The starting design is a nanobody that sits against a patch of helices and strands on thioredoxin domain-containing protein 9 from Sophophora.

Starting design: EVQLVESGGGLVQAGGSLRLSCVASGINIDGASMAWYRQPPGNERDWVATIMETLTVYADSVKGRFTVSRDNAKNTLYLQMNSLEPEDTATYYCWDDPNRIWGQGTLVTVSS

Target: MEMELDHLDDLKVLREQRLHEMKELNNKKQEWLKCGHGTYTELAGEKEFFETSKKSNNIVIHFYCDGNERCRIVDMHLMILASKHVETKFCKLNADKSPFLTSRLRIVVMPTIALVKDSKVEGFIVGFTNLGNCDDFSTEMLEWRIGQSGAIDYNGDLMQPPEGKRKPCQID

Co-folded model of the target and the binder:
């Protein structure tokens, strides 16, 4: 029962600080949602990508081709991550409809995920080489790789890959 | 007439910095895809970085040390080079992708 007066004042200050932080976080989330974050969307072409990059500083963009099963696997993971990481715009663009971008970004393998932080391309995830070179990598493994670029706010340890229920495949 | 003129090259010690300029005339660089390349002595021209309307991308060998920017009011493309190494010694060229033209180049020499 008996808390010292200083402890009660400290608890009140900490509660007020937490409330302020929660209000600011909610405001940021609302702004990102208004920019179209929170869903994994297909862009119609290169023009729409540049319009998107005027509104969003952090982008995860999947360059895909039709009929590619590995691109479908990437889609499933990114759909989950888009709803989790509303601070970042998640989208995809058909490589056949983006000859300028694929040329200037040097994208030759599909799938390729480009990772944009503060309007700079910080890295690429090319095929599945950095995901264990197999089709059954976890969403958490992809999230970790994206987090290393700084394109998302990653909550885990950037120095330690996640241990999933299944180990990543090895290159034969 | 469309022209690109690079400047800012020179001799610098390893670990030093230089800023290169590429002044464009006869074209508007706003939103244009432009690039920096370099040609080390006796070697082929290598890609350094590309700037597009809203994005930049860098070669792995310069990432984190070099920064491309542009000043649309001055119609000038910049290359800020930090933490220079002797292997950065080269003639640096500005490239304008829409018109497919090169500048004359500016020599950068990094001494050890």

All structures and outcomes here are computed rather than measured, with a model rating each interface. Residues are numbered sequentially along each chain, not by an antibody scheme.

The binder's CDR2 makes most of the contacts. Its Met52, Leu55 and Val57 rest on a largely hydrophobic target surface that includes Phe49, Phe50, Phe100, Leu105 and Val121, while the backbone of its Thr56 pairs with target Ser119 and Val121. Salt bridges join binder Glu53 to target Lys54 and, in CDR3, binder Asp97 to target Arg104, which also lies near the like charge of binder Arg100. From the framework, Trp47 leans on target Arg106.

What happens when M52G, E53T and L55M are made together in CDR2? Met52 touches target Phe50, Phe100 and Arg104, Glu53 pairs with target Lys54, and Leu55 lies against target Phe49, Val116 and Ser119.

The mutant scores far below the starting design, which remains the current lead. It has no reliable predicted placement. Removing both a large hydrophobic side chain and a salt bridge is probably costly, but no single mutation can be blamed.

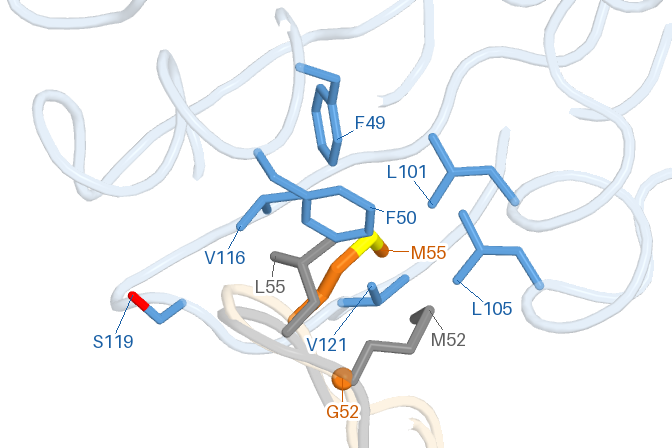
L55M and M52G are laid onto the earlier pose near target Phe49, Phe50 and Val116, with old side chains gray, new ones orange and target residues blue. Throughout, dashed lines are the polar contacts of just the one model drawn; a bond that most other predictions lack is treated as absent in the text.

How does the binder fare with S33Q, T50S and T54S? Ser33 in CDR1 touches target Phe100. In CDR2, Thr50 has no consistent partner, while Thr54 hydrogen-bonds to target Ser53 and rests against target Lys54.

This combination also scores far below the current lead and is dropped. The model cannot settle on a complex, so contacts offer no explanation. Glutamine may crowd target Phe100, or the threonine methyl groups may help shape CDR2.

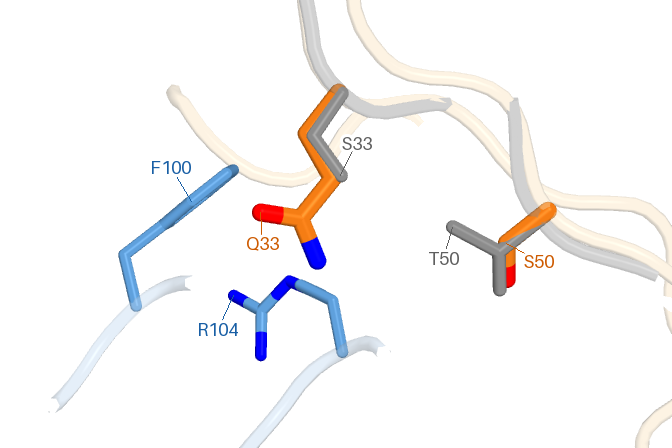
S33Q and T50S are superimposed on the earlier pose beside target Phe100 and Arg104.

What does E53Y do, putting an aromatic ring where Glu53 forms its salt bridge with target Lys54?

It scores about level with the current lead and is not kept. Tyr53 lies against target Phe50 and Lys54, and binder Met52 gains target Leu101, but the salt bridge goes, as does the hydrogen bond from binder Thr54 to target Ser53. The added packing seems to roughly repay the lost polar contacts.

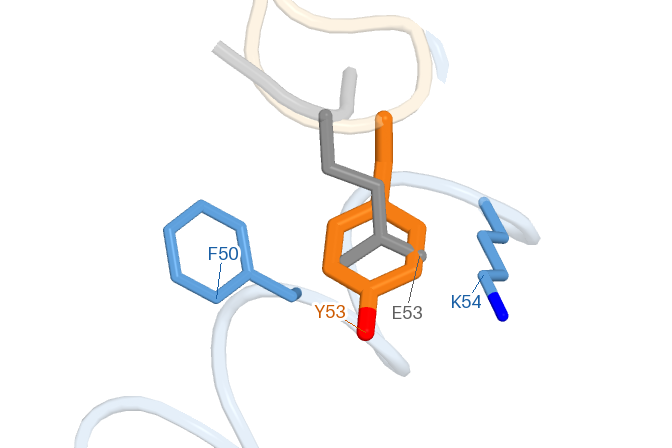
E53Y is shown with target Phe50 and Lys54.

Binder Leu55 sits against target Phe49, Val116 and Ser119. What follows from L55K?

The result scores far below the current lead, so leucine stays. No dependable pose emerges. Lysine probably brings a charge into a mostly nonpolar site, where it would give up surrounding water with little in return.

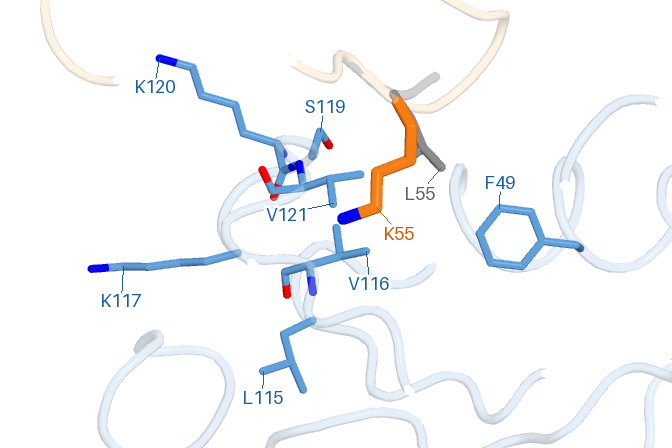
L55K is laid onto the earlier pose among target residues including Phe49, Val116, Ser119 and Val121.

Binder Thr56 holds target Ser119 and Val121 through backbone hydrogen bonds. How does the side-chain change T56Y affect the design?

This mutant scores above the starting design and becomes the current lead. Tyr56 preserves the backbone bonds and adds packing against target Ser119 and Lys120. The likely benefit is extra covered surface, since an aromatic ring can lie along the hydrocarbon part of a lysine.

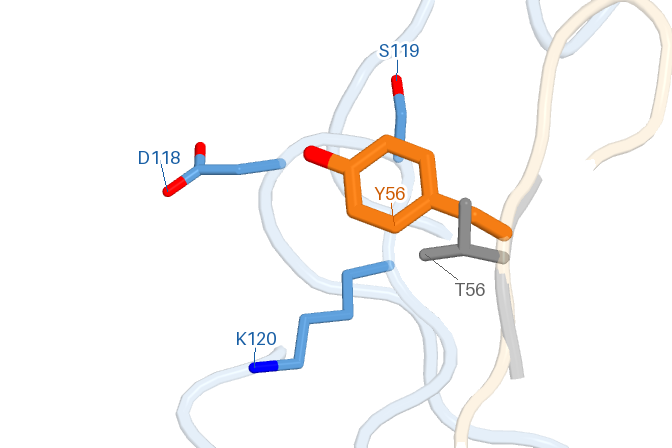
T56Y appears beside target Asp118, Ser119 and Lys120.

With Tyr56 in place, what is the effect of T54V? It exchanges a hydroxyl for a methyl on the residue that hydrogen-bonds to target Ser53 and touches target Lys54.

The mutant scores below the current lead and is set aside. Val54 touches target Ser53 without the hydrogen bond, the Lys54 contact disappears, and binder Tyr56 no longer packs against target Ser119. In this setting, matching threonine's shape apparently does not make up for those losses.

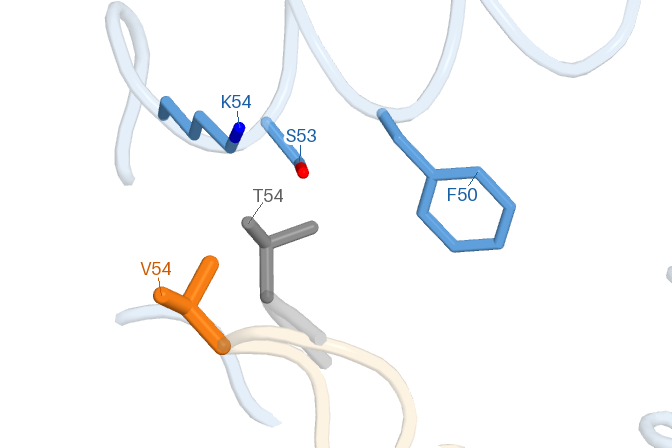
T54V is shown near target Phe50, Ser53 and Lys54.

In the current lead, Val57 of CDR2 contacts target Leu105 and Val121. Where does V57F leave the design?

It scores below the current lead, which stays unchanged. Phe57 keeps both contacts and reaches target Phe124, but binder Leu55 loses touch with target Val121. The larger ring may gain its contact at the expense of a neighbour's fit.

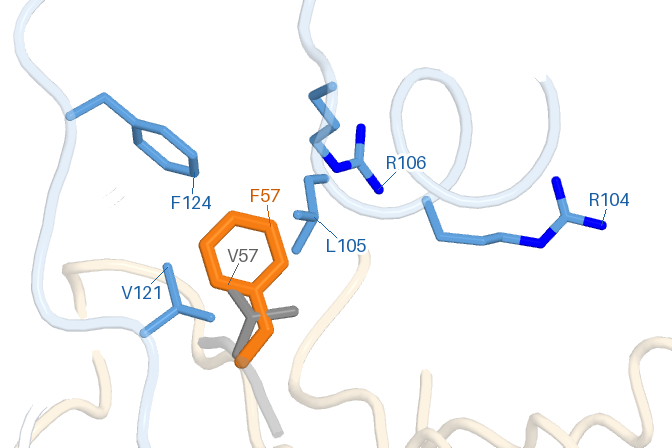
V57F is drawn with target residues including Leu105, Val121 and Phe124.

What comes of combining E53N, L55K and D97E? Glu53 and Asp97 form the salt bridges to target Lys54 and Arg104, and Leu55 now touches target Phe49, Val116, Ser119 and Val121.

Scoring far below the current lead, this mutant is discarded. Its position on the target is uncertain. L55K was very damaging alone and could be enough here, so the result says little about the other two mutations.

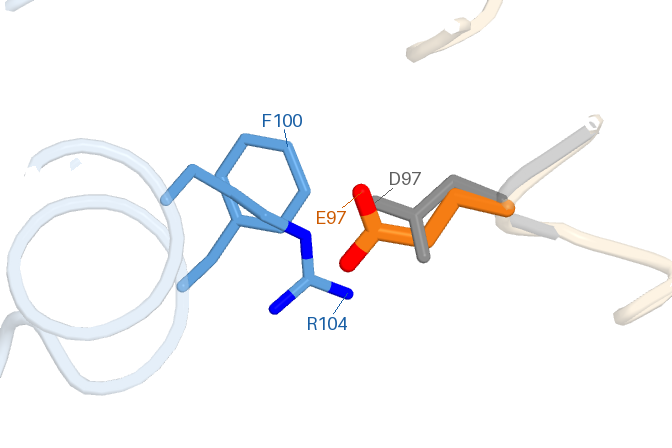
D97E is superimposed on the earlier pose next to target Phe100 and Arg104.

What if T54V, Y56T and V57F are made at once? Thr54 hydrogen-bonds to target Ser53 and touches target Lys54. Tyr56 pairs with the target backbone and rests on target Ser119 and Lys120, and Val57 meets target Leu105 and Val121.

The combination scores above the current lead and replaces it. Val54 only grazes target Ser53, Lys54 and Ser119, the restored Thr56 keeps the backbone bonds, and Phe57 adds target Phe124. Binder Met52 also gains target Leu101, and binder Glu53 gains target Phe50.

Taken alone, each mutation is a step down from the Tyr56 design, including Y56T, which simply recreates the start. Their effects therefore depend on one another. Perhaps a smaller residue at 56 lets CDR2 settle around Phe57 without disturbing Leu55.

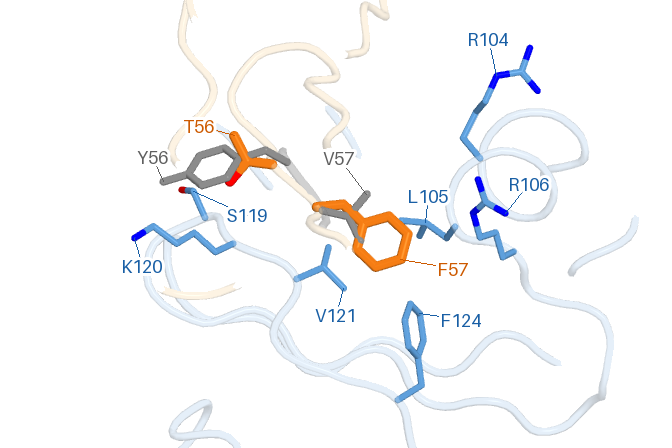
V57F and Y56T are shown with target residues including Leu105, Lys120, Val121 and Phe124.

Binder Val54 makes only glancing contact with target Ser53, Lys54 and Ser119. How does the longer side chain of V54L compare?

Leucine scores below valine, so the current lead holds. Leu54 engages those residues no more closely, and binder Asp97 loses its packing against target Arg104. The added bulk seems to buy nothing locally, and the contacts do not explain the change in CDR3.

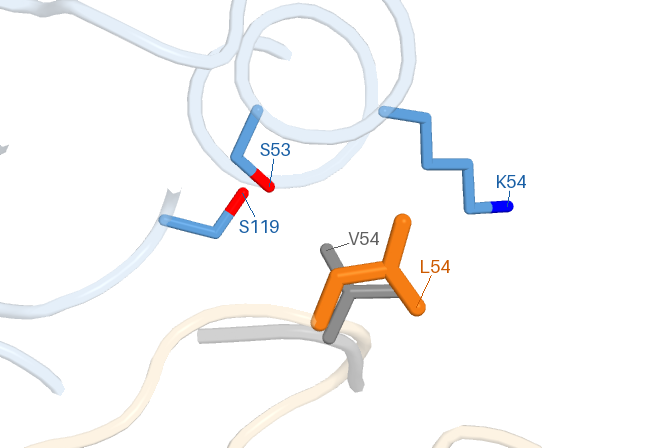
V54L appears alongside target Ser53, Lys54 and Ser119.

Binder Glu53 now rests against target Phe50 and Lys54 while forming a salt bridge with the lysine. What does E53S bring?

The mutant scores far below the current lead and is not carried forward. It cannot be placed with confidence. Serine offers neither glutamate's charge nor the broad surface that tyrosine supplied in the starting design, which suggests that this position needs one or the other.

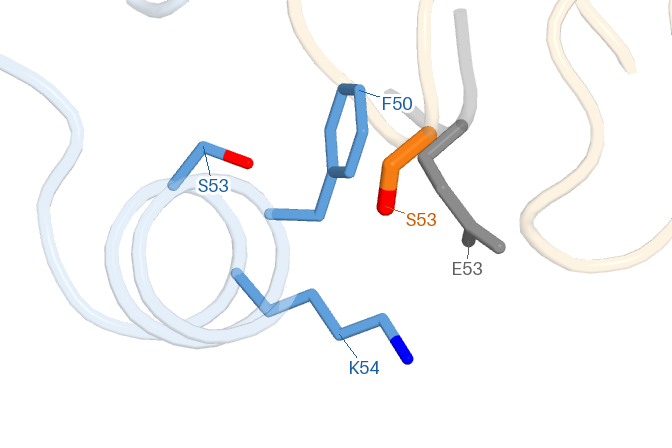
The binder's E53S is shown with target Phe50, Ser53 and Lys54.

How does V54D turn out, placing a carboxylate where valine brushes target Ser53, Lys54 and Ser119?

It scores far below the current lead, and Val54 is retained. Despite the nearby lysine, no convincing complex is predicted. Aspartate may be poorly positioned to pair with it, while losing contact with water and repelling the binder's own Glu53.

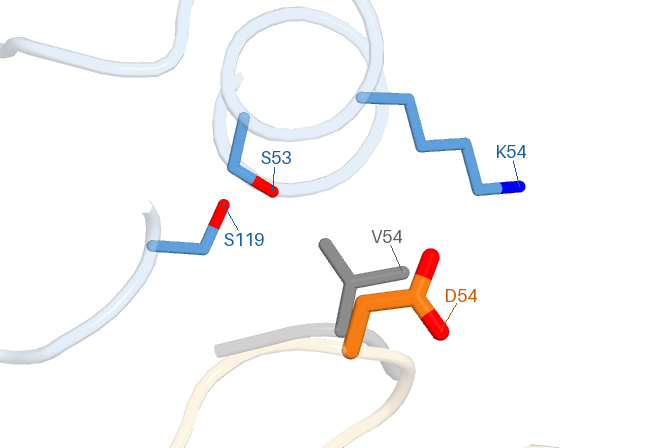
V54D is drawn near target Ser53, Lys54 and Ser119.

Binder Thr56 again contributes backbone hydrogen bonds to target Ser119 and Val121. What happens with T56W?

Tryptophan scores far below threonine, leaving the current lead in place. The prediction yields no trustworthy pose. Since tyrosine helped earlier, an aromatic ring as such is unlikely to be the problem. The indole may be too large, or a CDR2 carrying Val54 and Phe57 may have less tolerance for bulk here.

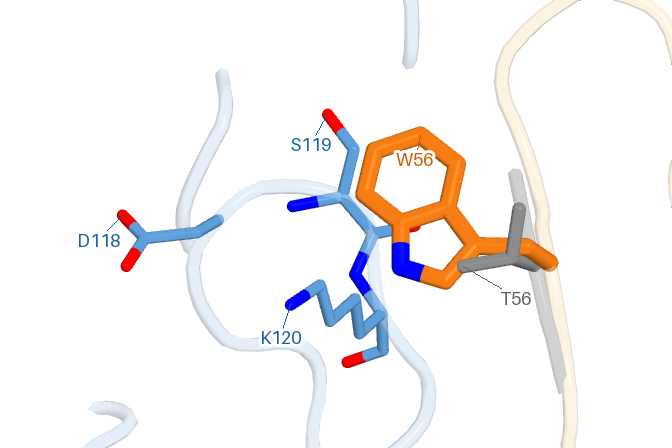
T56W is laid onto the earlier pose by target Asp118, Ser119 and Lys120.

What is the joint effect of E53Y, V54Y and T56V? Glu53 touches target Phe50 and pairs with target Lys54, Val54 skims target Ser53, Lys54 and Ser119, and Thr56 bonds to the target backbone.

Together they score far below the current lead, and none is kept. The binder's placement is unresolved. Adjacent tyrosines may crowd the loop just as its salt bridge is removed, though the individual effects cannot be separated.

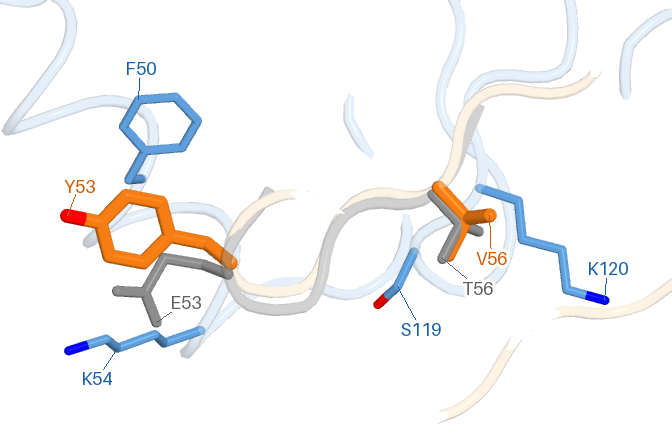
T56V and E53Y are shown with target Phe50, Lys54, Ser119 and Lys120.

E53D shortens by one carbon the side chain that lies against target Phe50 and Lys54 and pairs with the lysine's charge. How does it fare?

This mutant scores above the current lead and takes its place. Asp53 keeps the salt bridge to target Lys54 but gives up the packing, so added contact at this position does not explain the gain. A shorter, less flexible side chain may lose less freedom in forming the same charge pair.

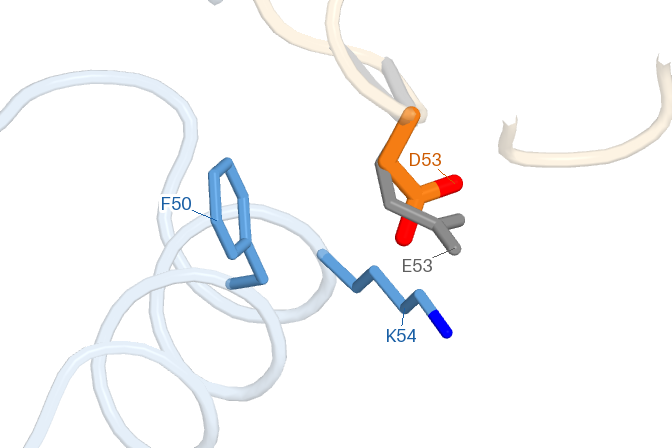
E53D appears beside target Phe50 and Lys54.

What do V54T, L55H and D97E do together? Val54 now touches target Ser53, Leu55 nestles against target Phe49, Val116, Ser119 and Val121, and Asp97 pairs with target Arg104.

The mutant scores far below the current lead and is rejected. There is no firm pose to inspect. A polar histidine in leucine's hydrophobic site is a plausible cause, but the other mutations may contribute, and D97E is never tested alone.

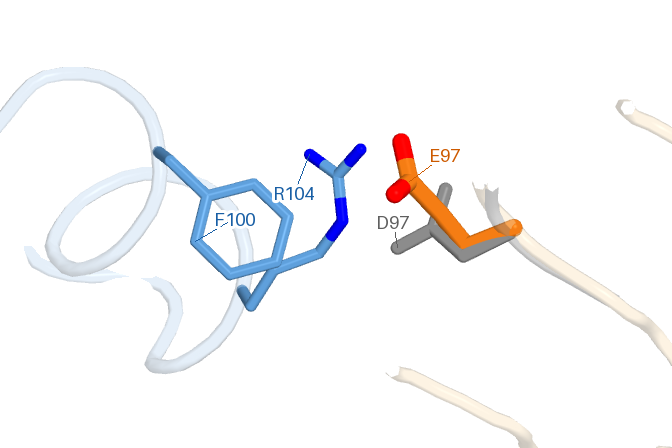
D97E is overlaid on the earlier pose with target Phe100 and Arg104.

The best design overall carries E53D, T54V and V57F. It scores far above the start, and its interface is confidently predicted. In that model, binder Tyr58 also rests on target Lys120, and framework Lys63 hydrogen-bonds to the backbone of target Glu122.

Final design: EVQLVESGGGLVQAGGSLRLSCVASGINIDGASMAWYRQPPGNERDWVATIMDVLTFYADSVKGRFTVSRDNAKNTLYLQMNSLEPEDTATYYCWDDPNRIWGQGTLVTVSS

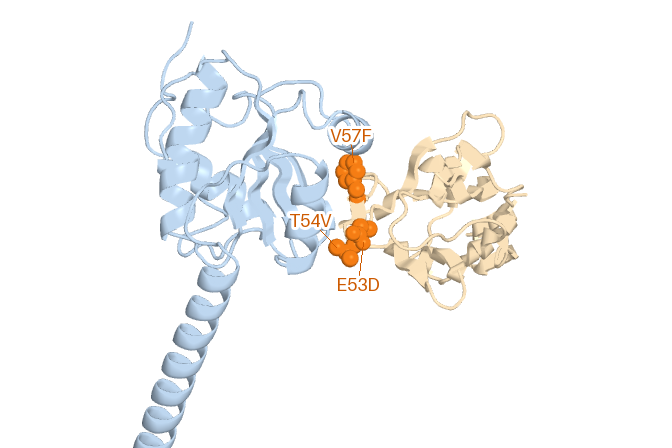
The whole final complex is shown with the target pale blue, the binder pale orange and the side chains changed by E53D, T54V and V57F as orange spheres.

For this target, the predictions favor a CDR2 that pairs its backbone with target Ser119 and Val121 and covers the adjoining nonpolar surface. Binder Met52 lies against target Phe50, Phe100 and Leu101, binder Leu55 against target Phe49 and Val116, and binder Phe57 against target Leu105 and Phe124. The benefit of Phe57 appears only in company with Val54 and Thr56, whereas Tyr56 helps alongside Thr54 and Val57, so these three binder positions are best chosen together.

The predictions also favor an acid at binder position 53, preferably aspartate, facing target Lys54, and every lead retains Asp97 opposite target Arg104. They argue against lysine at binder position 55, serine at 53, aspartate or the larger leucine at 54, and tryptophan at 56.